User: The target is a reactive intermediate/imine deaminase from Betaproteobacteria.

Target sequence: MANQTIQTKLAPAALGAYSQGIKAGATVYVSGQLGLSESSSALPSTFSEQARQAFLNIESILKEVGLTRHDVVKFTVFLSDLNNFSELNNLMESLFMSGSFPARSVIQASRLPKDALIEIDAIAVH

Starting minibinder: SSPEEDAMLYELVKIGLKIVKEIIKEKGASPQLKELLSMAEEMQNMPPEDVAIMLASFLRKFRRYLAQ

This is the structural model for those sequences.
């Protein structure tokens, strides 16, 4: 059984040895997303703007296979600075209902691609 | 999608919202019901193509709620 490659023009193109996402049966794996929009090569300057765009990119990739952010079961979040943890929490509280938050790991990375402030991947299920 | 199909989608959203509210009134607002309510409210302001996807997600989650 071949897995389904997920590709959308509504998120930054996969310019390397990876896919934007992969569907394997009912499970969807979304590659790490930076806060780049599909139409811009430059990151926004603030953490909040980058985080919002990273979540939007995940949603765009999920939409291609008929899923939404509400179908995510696990996020992995990489921050360049854990001092931004409270801003991450505030954003996620605006996107999800208390008691229905997905599983989550958050770690500090010494450096992210393009010197980003945040990178997020996701696992979603149908 | 046609205007008739779009109107049908929004009518289904209204029905879903009403049912979830009625269940909450009878049984209280569990986390799963709160999520379903929030999704239904969000859909009321979405373009039809996004409603179709979110409604599918809503129905999958509602089915799981009913099966427990």
């Amino acid at each position: 059984m071949a897995n389904q490659t997920i590709q959308t023009k509504l998120a930054p193109a996969a310019l390397g040895a990876y896919s934007q996402g992969i569907k394997a049966g009912a499970t969807v794996y979304v590659s790490g997303q930076l806060g780049l929009s599909e139409s811009s090569s430059a990151l926004p300057s603030t953490f909040s703007e980058q985080a919002r765009q990273a979540f939007l990119n995940i949603e765009s990739i999920l939409k291609e296979v008929g899923l939404t952010r509400h179908d995510v079961v696990k996020f992995t979040v990489f921050l360049s600075d854990l001092n931004n943890f409270s801003e991450l929490n505030n954003l996620m509280e605006s996107l999800f209902m208390s008691g229905s938050f997905p599983a989550r790991s958050v770690i500090q990375a010494s450096r992210l691609p393009k010197d980003a402030l945040i990178e997020i991947d996701a696992i979603a299920v149908h | 999608s046609s205007p008739e199909e779009d109107a049908m989608l929004y009518e289904l959203v209204k029905i879903g919202l009403k049912i979830v509210k009625e269940i909450i009134k009878e049984k209280g607002a569990s986390p799963q019901l709160k999520e379903l309510l929030s999704m239904a409210e969000e859909m009321q302001n979405m373009p039809p193509e996004d409603v179709a996807i979110m409604l599918a997600s809503f129905l999958r989650k509602f089915r799981r709620y009913l099966a427990q």

Model: All structures and outcomes here are computed predictions, untested by experiment.

User: Would P31Y, S38L, M39T and D50Q make the binder better?

Model: Probably not; it looks far worse than the starting design, which remains the parent. The binder's Pro31, Ser38 and Met39 rest against the target's Gly99, Met97 and His70, respectively, and its Asp50 forms a salt bridge with target Lys63. Neutral glutamine cannot keep that charge pair, but the variant has no reliable pose, so its contacts are unknown.

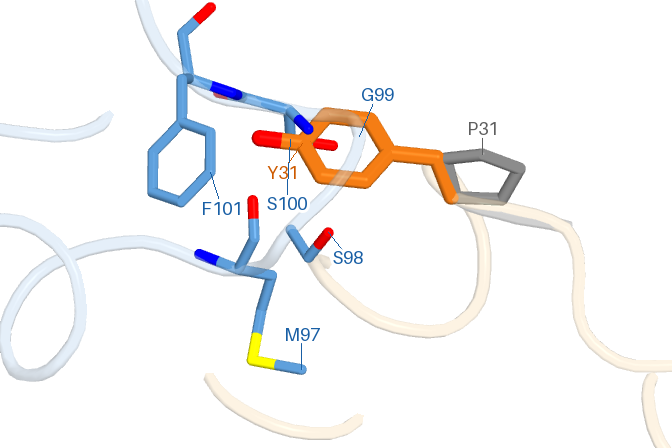
P31Y laid onto the parent's pose near target Gly99 and Ser100, with the old side chain gray, the new one orange and the target's residues blue. In every panel, a dashed line is a polar contact in that particular model; only those that persist from model to model count as bonds in the text.

User: Briefly: M54L, K61M and R64F, and binding?

Model: They are predicted to impair it greatly. In the parent, Met54 lies against target Thr68 and His70, Lys61 hydrogen-bonds to the His70 backbone, and Arg64 grazes target His126. The variant cannot be placed with confidence. A methionine side chain cannot donate lysine's hydrogen bond, which may contribute.

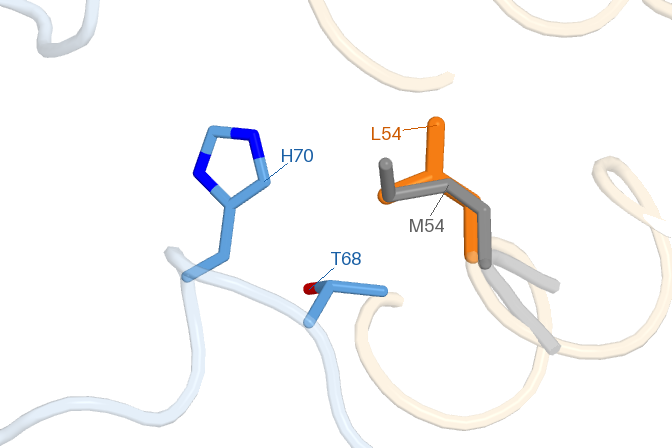
M54L beside target Thr68 and His70.

User: Is the M39E, K61E, R64P variant a stronger binder than the parent?

Model: No, it is predicted to be much weaker, with no dependable pose. Binder Met39 and Lys61 both touch target His70 in the parent. Glutamates there may be repelled by nearby target Asp71, and proline may disrupt the end of the binder's third helix.

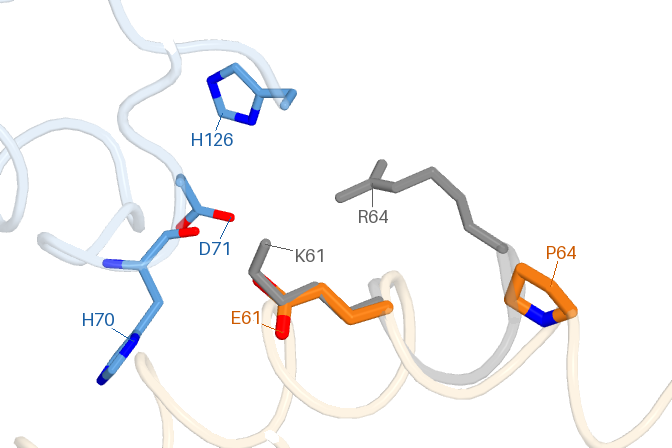
K61E and R64P overlaid on the parent's pose, with target His70, Asp71 and His126.

User: Should the variant with I15R, P31A, S38G and I53H bind worse than the parent?

Model: Yes, far worse in the prediction, and its placement is uncertain. The parent's Ile53 fits against target Lys63, Gly66 and Leu67, where a polar ring may sit poorly. Alanine and glycine also offer less surface where the binder meets target Gly99 and Met97. Binder Ile15 has no steady contact to lose.

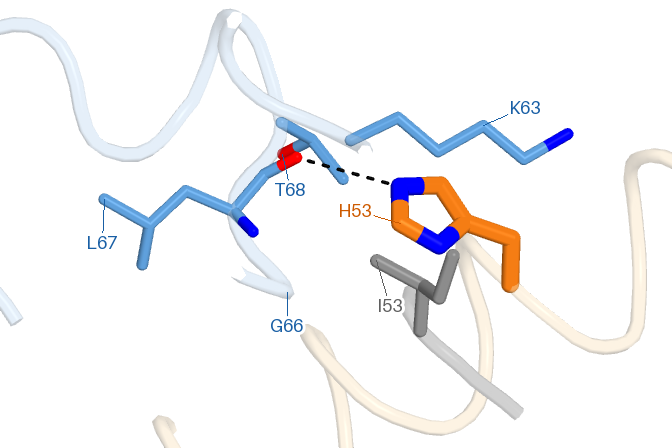
I53H among target Lys63, Gly66, Leu67 and Thr68.

User: Would E35S, M39N, M54Q and R60Y improve the binder?

Model: Probably not; it looks much worse, and no clear pose emerges. Both binder methionines that touch target His70 become polar, and Glu35, which reaches target Met97 and Ser100, is shortened. The parent's Arg60 pairs with target Asp71 and hydrogen-bonds to the Gly66 backbone; tyrosine lacks the charge for that pairing.

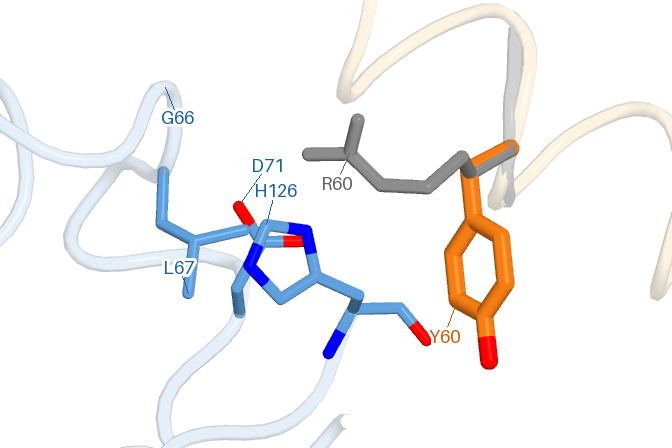
R60Y on the parent's pose, near target Gly66, Asp71 and His126.

User: What do E35Q, M39H and S57H do to binding?

Model: They impair predicted binding severely. The parent's small Ser57 hydrogen-bonds to target Thr68 and Asp71, and histidine may be too bulky for that spot. Without a trustworthy pose, crowding there cannot be separated from the changes facing target Met97 and His70.

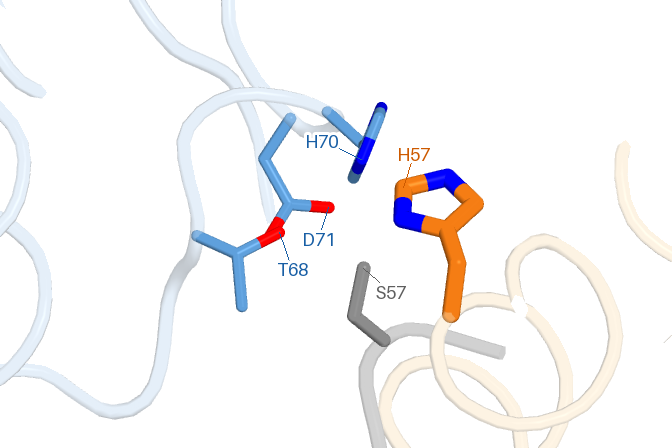
S57H beside target Thr68, His70 and Asp71.

User: Does the L17K, K34R, E35L, E49D variant bind more strongly than the parent?

Model: Yes, it is predicted to be stronger, and it becomes the parent. Binder Lys34 only brushes target Met97, whereas Arg34 hydrogen-bonds to the target's Ser98 backbone. Leu35 keeps glutamate's contacts with target Met97 and Ser100 and adds His70, suggesting that this patch suits a nonpolar side chain. Binder positions 17 and 49 make no steady contact before or after.

Elsewhere, binder Glu42 gains a hydrogen bond to target His70, and binder Lys61 a salt bridge to target Asp71. The hydrogen bonds from binder Pro31 and Ser57 to target Ser100 and Thr68 are lost. No single change can take the credit.

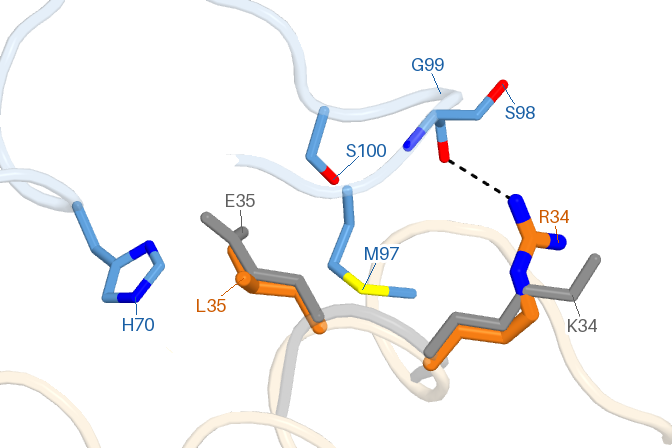
E35L and K34R with target His70, Met97, Ser98 and Ser100.

User: Should we expect R34K, L35E and I53V to weaken binding relative to this parent?

Model: Yes, the variant is predicted to bind worse. Restoring the binder's Lys34 and Glu35 gives up the bond to target Ser98 and the packing against His70 and Met97, while the shorter Val53 misses target Leu67. The binder's hydrogen bonds to target Ser100 and Thr68 return, but its Lys61 loses the salt bridge to Asp71.

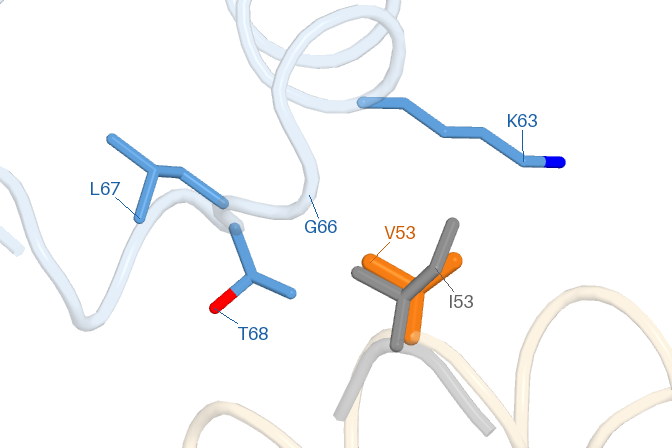
I53V near target Lys63, Gly66 and Leu67.

User: Would R34L, I53E, M54S and S57K make a better binder?

Model: Probably not; it looks far worse and has no convincing pose. Leucine cannot make Arg34's bond to target Ser98. The binder's third helix also loses the nonpolar Ile53 and Met54, which cover the target around Gly66 and Thr68, and lysine may be too long where Ser57 bonds to target Asp71.

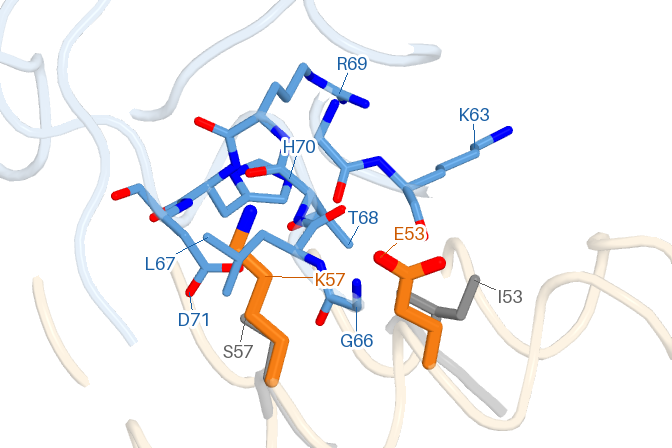
I53E and S57K superimposed on the parent's pose, with target Lys63, Gly66, Thr68 and Asp71.

User: In short, how do L35A, M39L, R60Y and R64L affect binding?

Model: They are expected to impair it heavily, and the pose is unresolved. The parent's Arg60 pairs with target Asp71, and its Arg64 now hydrogen-bonds to the target's His126 backbone. Removing both arginines while trimming the leucine that faces target His70 and Met97 plausibly loosens both contacting helices.

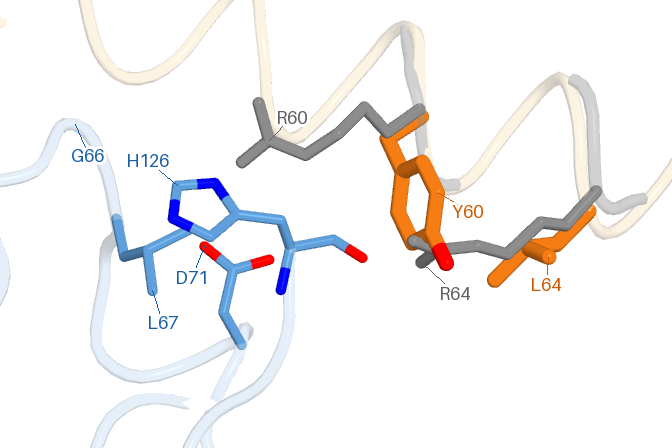
R60Y and R64L laid onto the parent's pose, near target Asp71 and His126.

User: Is the M39N, D50Q, R60N variant stronger than the parent?

Model: No, its computed binding is far weaker, with no reliable placement. Neutral amides replace binder Asp50 and Arg60, the salt-bridge partners of target Lys63 and Asp71. Those charges may matter, although the binder also loses the methionine resting on target His70.

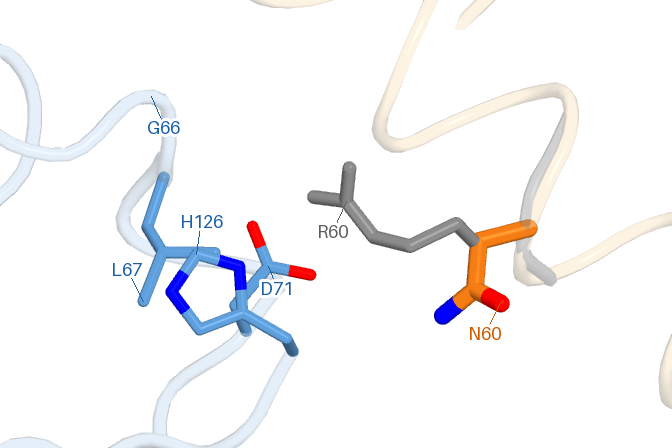
R60N on the parent's pose, with target Gly66, Asp71 and His126.

User: Should the K14E, V51A, L59K variant bind worse than the parent?

Model: No, it is predicted to bind better, and all three changes carry forward into the new parent. None of these binder positions steadily touches the target before or after, so the contacts do not explain the gain.

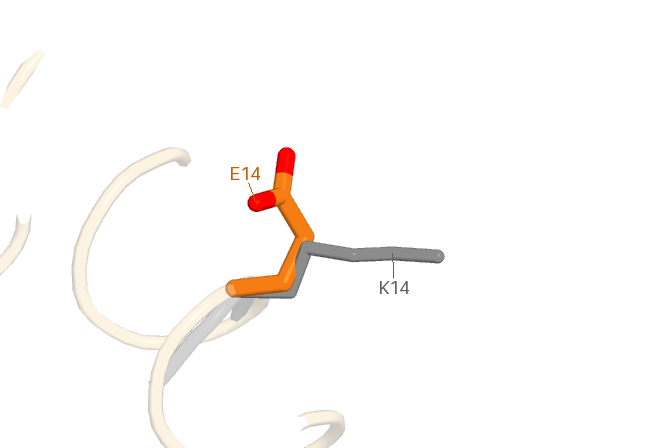
K14E on the binder, with no target residue close enough to draw.

User: Would I53G, S57H and R60Y make the binder better?

Model: Probably not; it looks much worse and cannot be docked with confidence. Glycine removes the binder side chain lying against target Lys63 and Gly66 and may destabilize the helix. The parent's Ser57 and Arg60 both engage target Asp71, which aromatic rings may serve poorly.

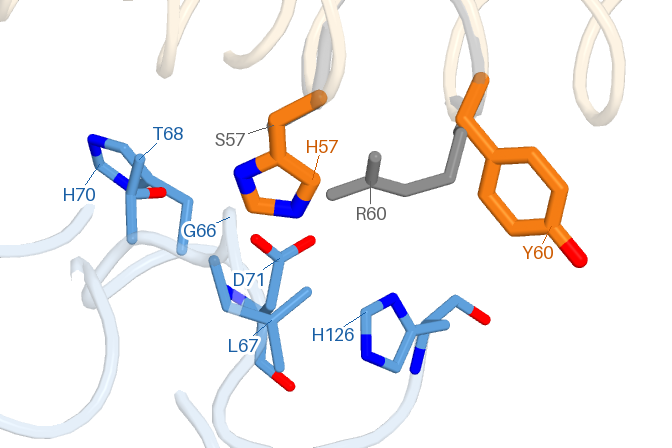
S57H and R60Y overlaid on the parent's pose, near target Gly66, Thr68 and Asp71.

User: Briefly: R34H, L35Q and D50E, and binding?

Model: Predicted binding drops sharply. Binder His34 only grazes target Met97 instead of bonding to Ser98, and Gln35 keeps target Ser100 but loses His70 and Met97. The binder's Lys61 also loses its bridge to target Asp71. Glu50 still pairs with target Lys63, so the changes at 34 and 35 seem the likelier cause.

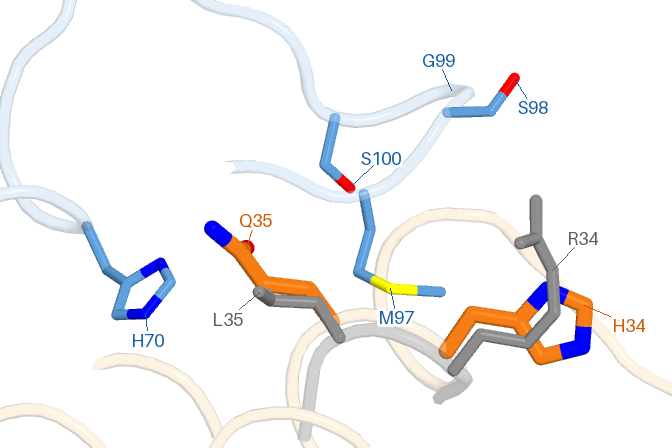
L35Q and R34H beside target His70, Met97, Ser98 and Ser100.

User: Is the variant with E14D, R34K, L35E and S38G a stronger binder than the parent?

Model: No, it is modelled as far weaker. In the binder, Lys34 lacks the bond to target Ser98, Glu35 touches target Met97 and Ser100 but misses His70, and Gly38 loses serine's contact with Met97. Position 14 stays off the interface. Again, binder Lys61 loses its pairing with target Asp71.

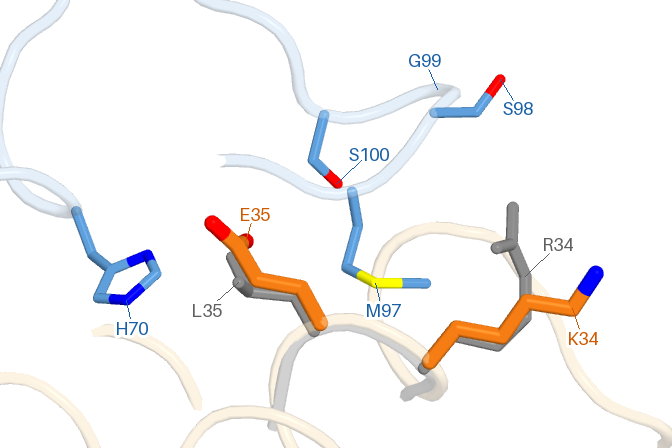
L35E and R34K near target His70, Met97 and Ser98.

User: Should R34L, L35R, I53L and R60V leave binding worse than the parent's?

Model: Yes, much worse by prediction, with no credible pose. Swapping the binder's arginine and leucine removes the donor to target Ser98 and puts a charge where leucine meets target Met97, so their order probably matters. Valine also cannot replace Arg60's salt bridge to target Asp71, and I53L reshapes the side chain facing target Gly66.

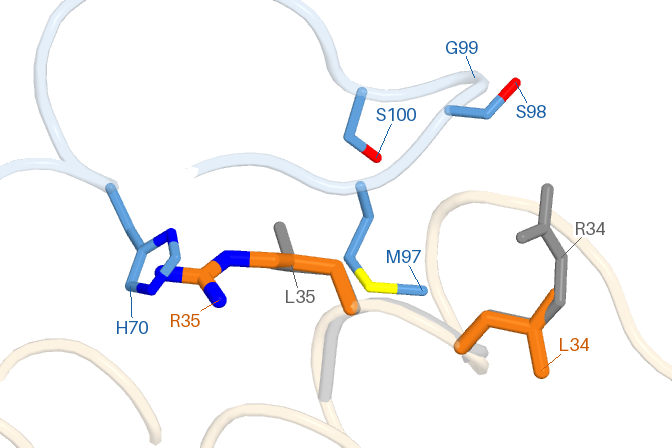
L35R and R34L laid onto the parent's pose, with target His70, Met97 and Ser98.

User: Would L12M, R34K, L35Q and I53V improve the binder?

Model: Probably not; it looks far worse. Binder Val53 keeps this parent's contacts with target Lys63 and Gly66, and position 12 stays off the interface. The losses center on binder Lys34, without the bond to target Ser98, and Gln35, which retains only target Ser100. The bridge from binder Lys61 to target Asp71 disappears too.

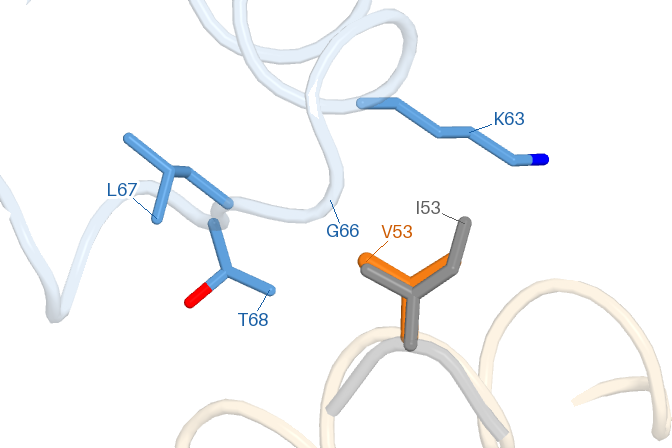
I53V beside target Lys63, Gly66, Leu67 and Thr68.

User: What is the effect of S38V, D50W, I53T and M54L on binding?

Model: A large predicted loss, with the pose left uncertain. Tryptophan cannot reproduce binder Asp50's salt bridge to target Lys63, and threonine offers that lysine less nonpolar surface than Ile53 does. The reshaped side chains facing target Met97, Thr68 and His70 may contribute as well.

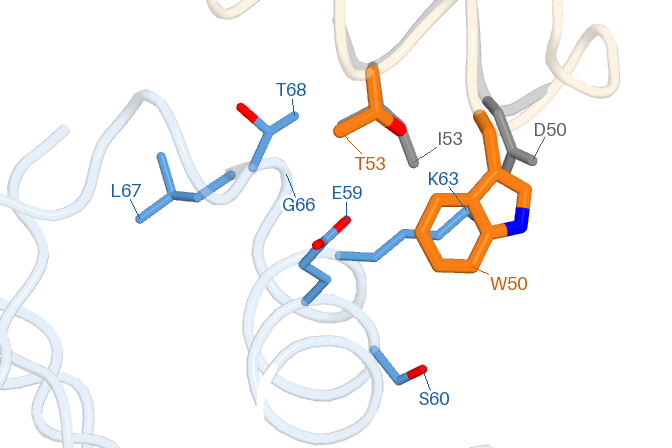
I53T and D50W near target Glu59, Lys63 and Gly66.

User: Is the L35H, M39N, D50E, M54Q variant stronger than the parent?

Model: No, it is predicted to be much weaker and lacks a dependable pose. The parent's Leu35, Met39 and Met54 all lie against target His70, and making them polar together probably spoils that packing. Glu50 at least preserves the charge facing target Lys63.

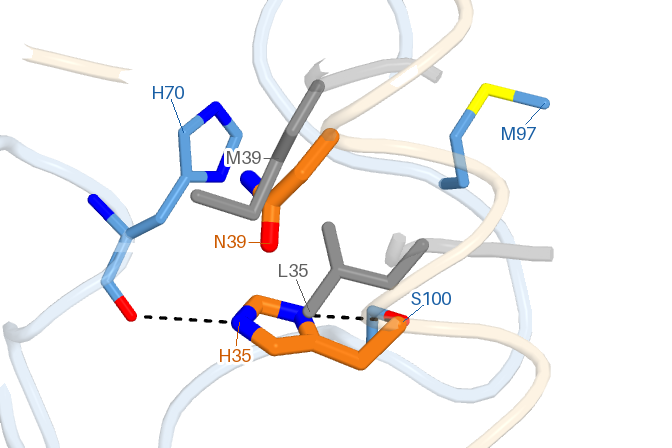
L35H and M39N with target His70, Met97 and Ser100.

User: Which design is best overall?

Model: The one combining L17K, K34R, E35L and E49D with K14E, V51A and L59K. It is predicted to bind far better than the starting design, with a confidently modelled interface.

Its sequence: SSPEEDAMLYELVEIGKKIVKEIIKEKGASPQLRLLLSMAEEMQNMPPDDAAIMLASFKRKFRRYLAQ

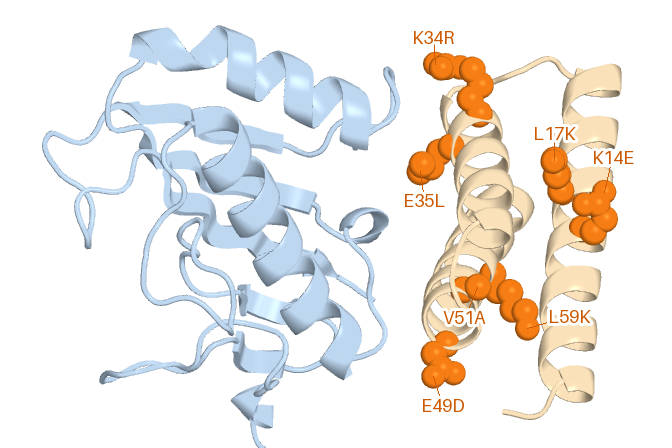
The final complex, with the target pale blue, the binder pale orange and side chains that differ from the start as orange spheres.

User: What does this target want from a binder?

Model: The predictions favor nonpolar packing around target His70, bordered by polar contacts, all supplied by the binder's second and third helices. Binder Leu35, Met39 and Met54 surround that histidine, with Leu35 also reaching target Met97 and Ser100. The binder's Pro31 and small Ser38 meet target Gly99 and Met97, and its aliphatic Ile53 covers target Lys63 and Gly66.

They also favor matched charges: binder Glu42 and Asp50 opposite target Arg69 and Lys63, and binder Arg60 and Lys61, with the Ser57 hydroxyl, around target Asp71. Arginines at binder positions 34 and 64 donate hydrogen bonds to the target backbone at Ser98 and His126.

The predictions disfavor replacing Arg34 and Leu35, making the side chains around target His70 polar, neutralizing the salt bridges, or adding bulk at binder position 57. Because every variant combines several changes, these preferences are inferences about groups of changes, and no single position's contribution is isolated.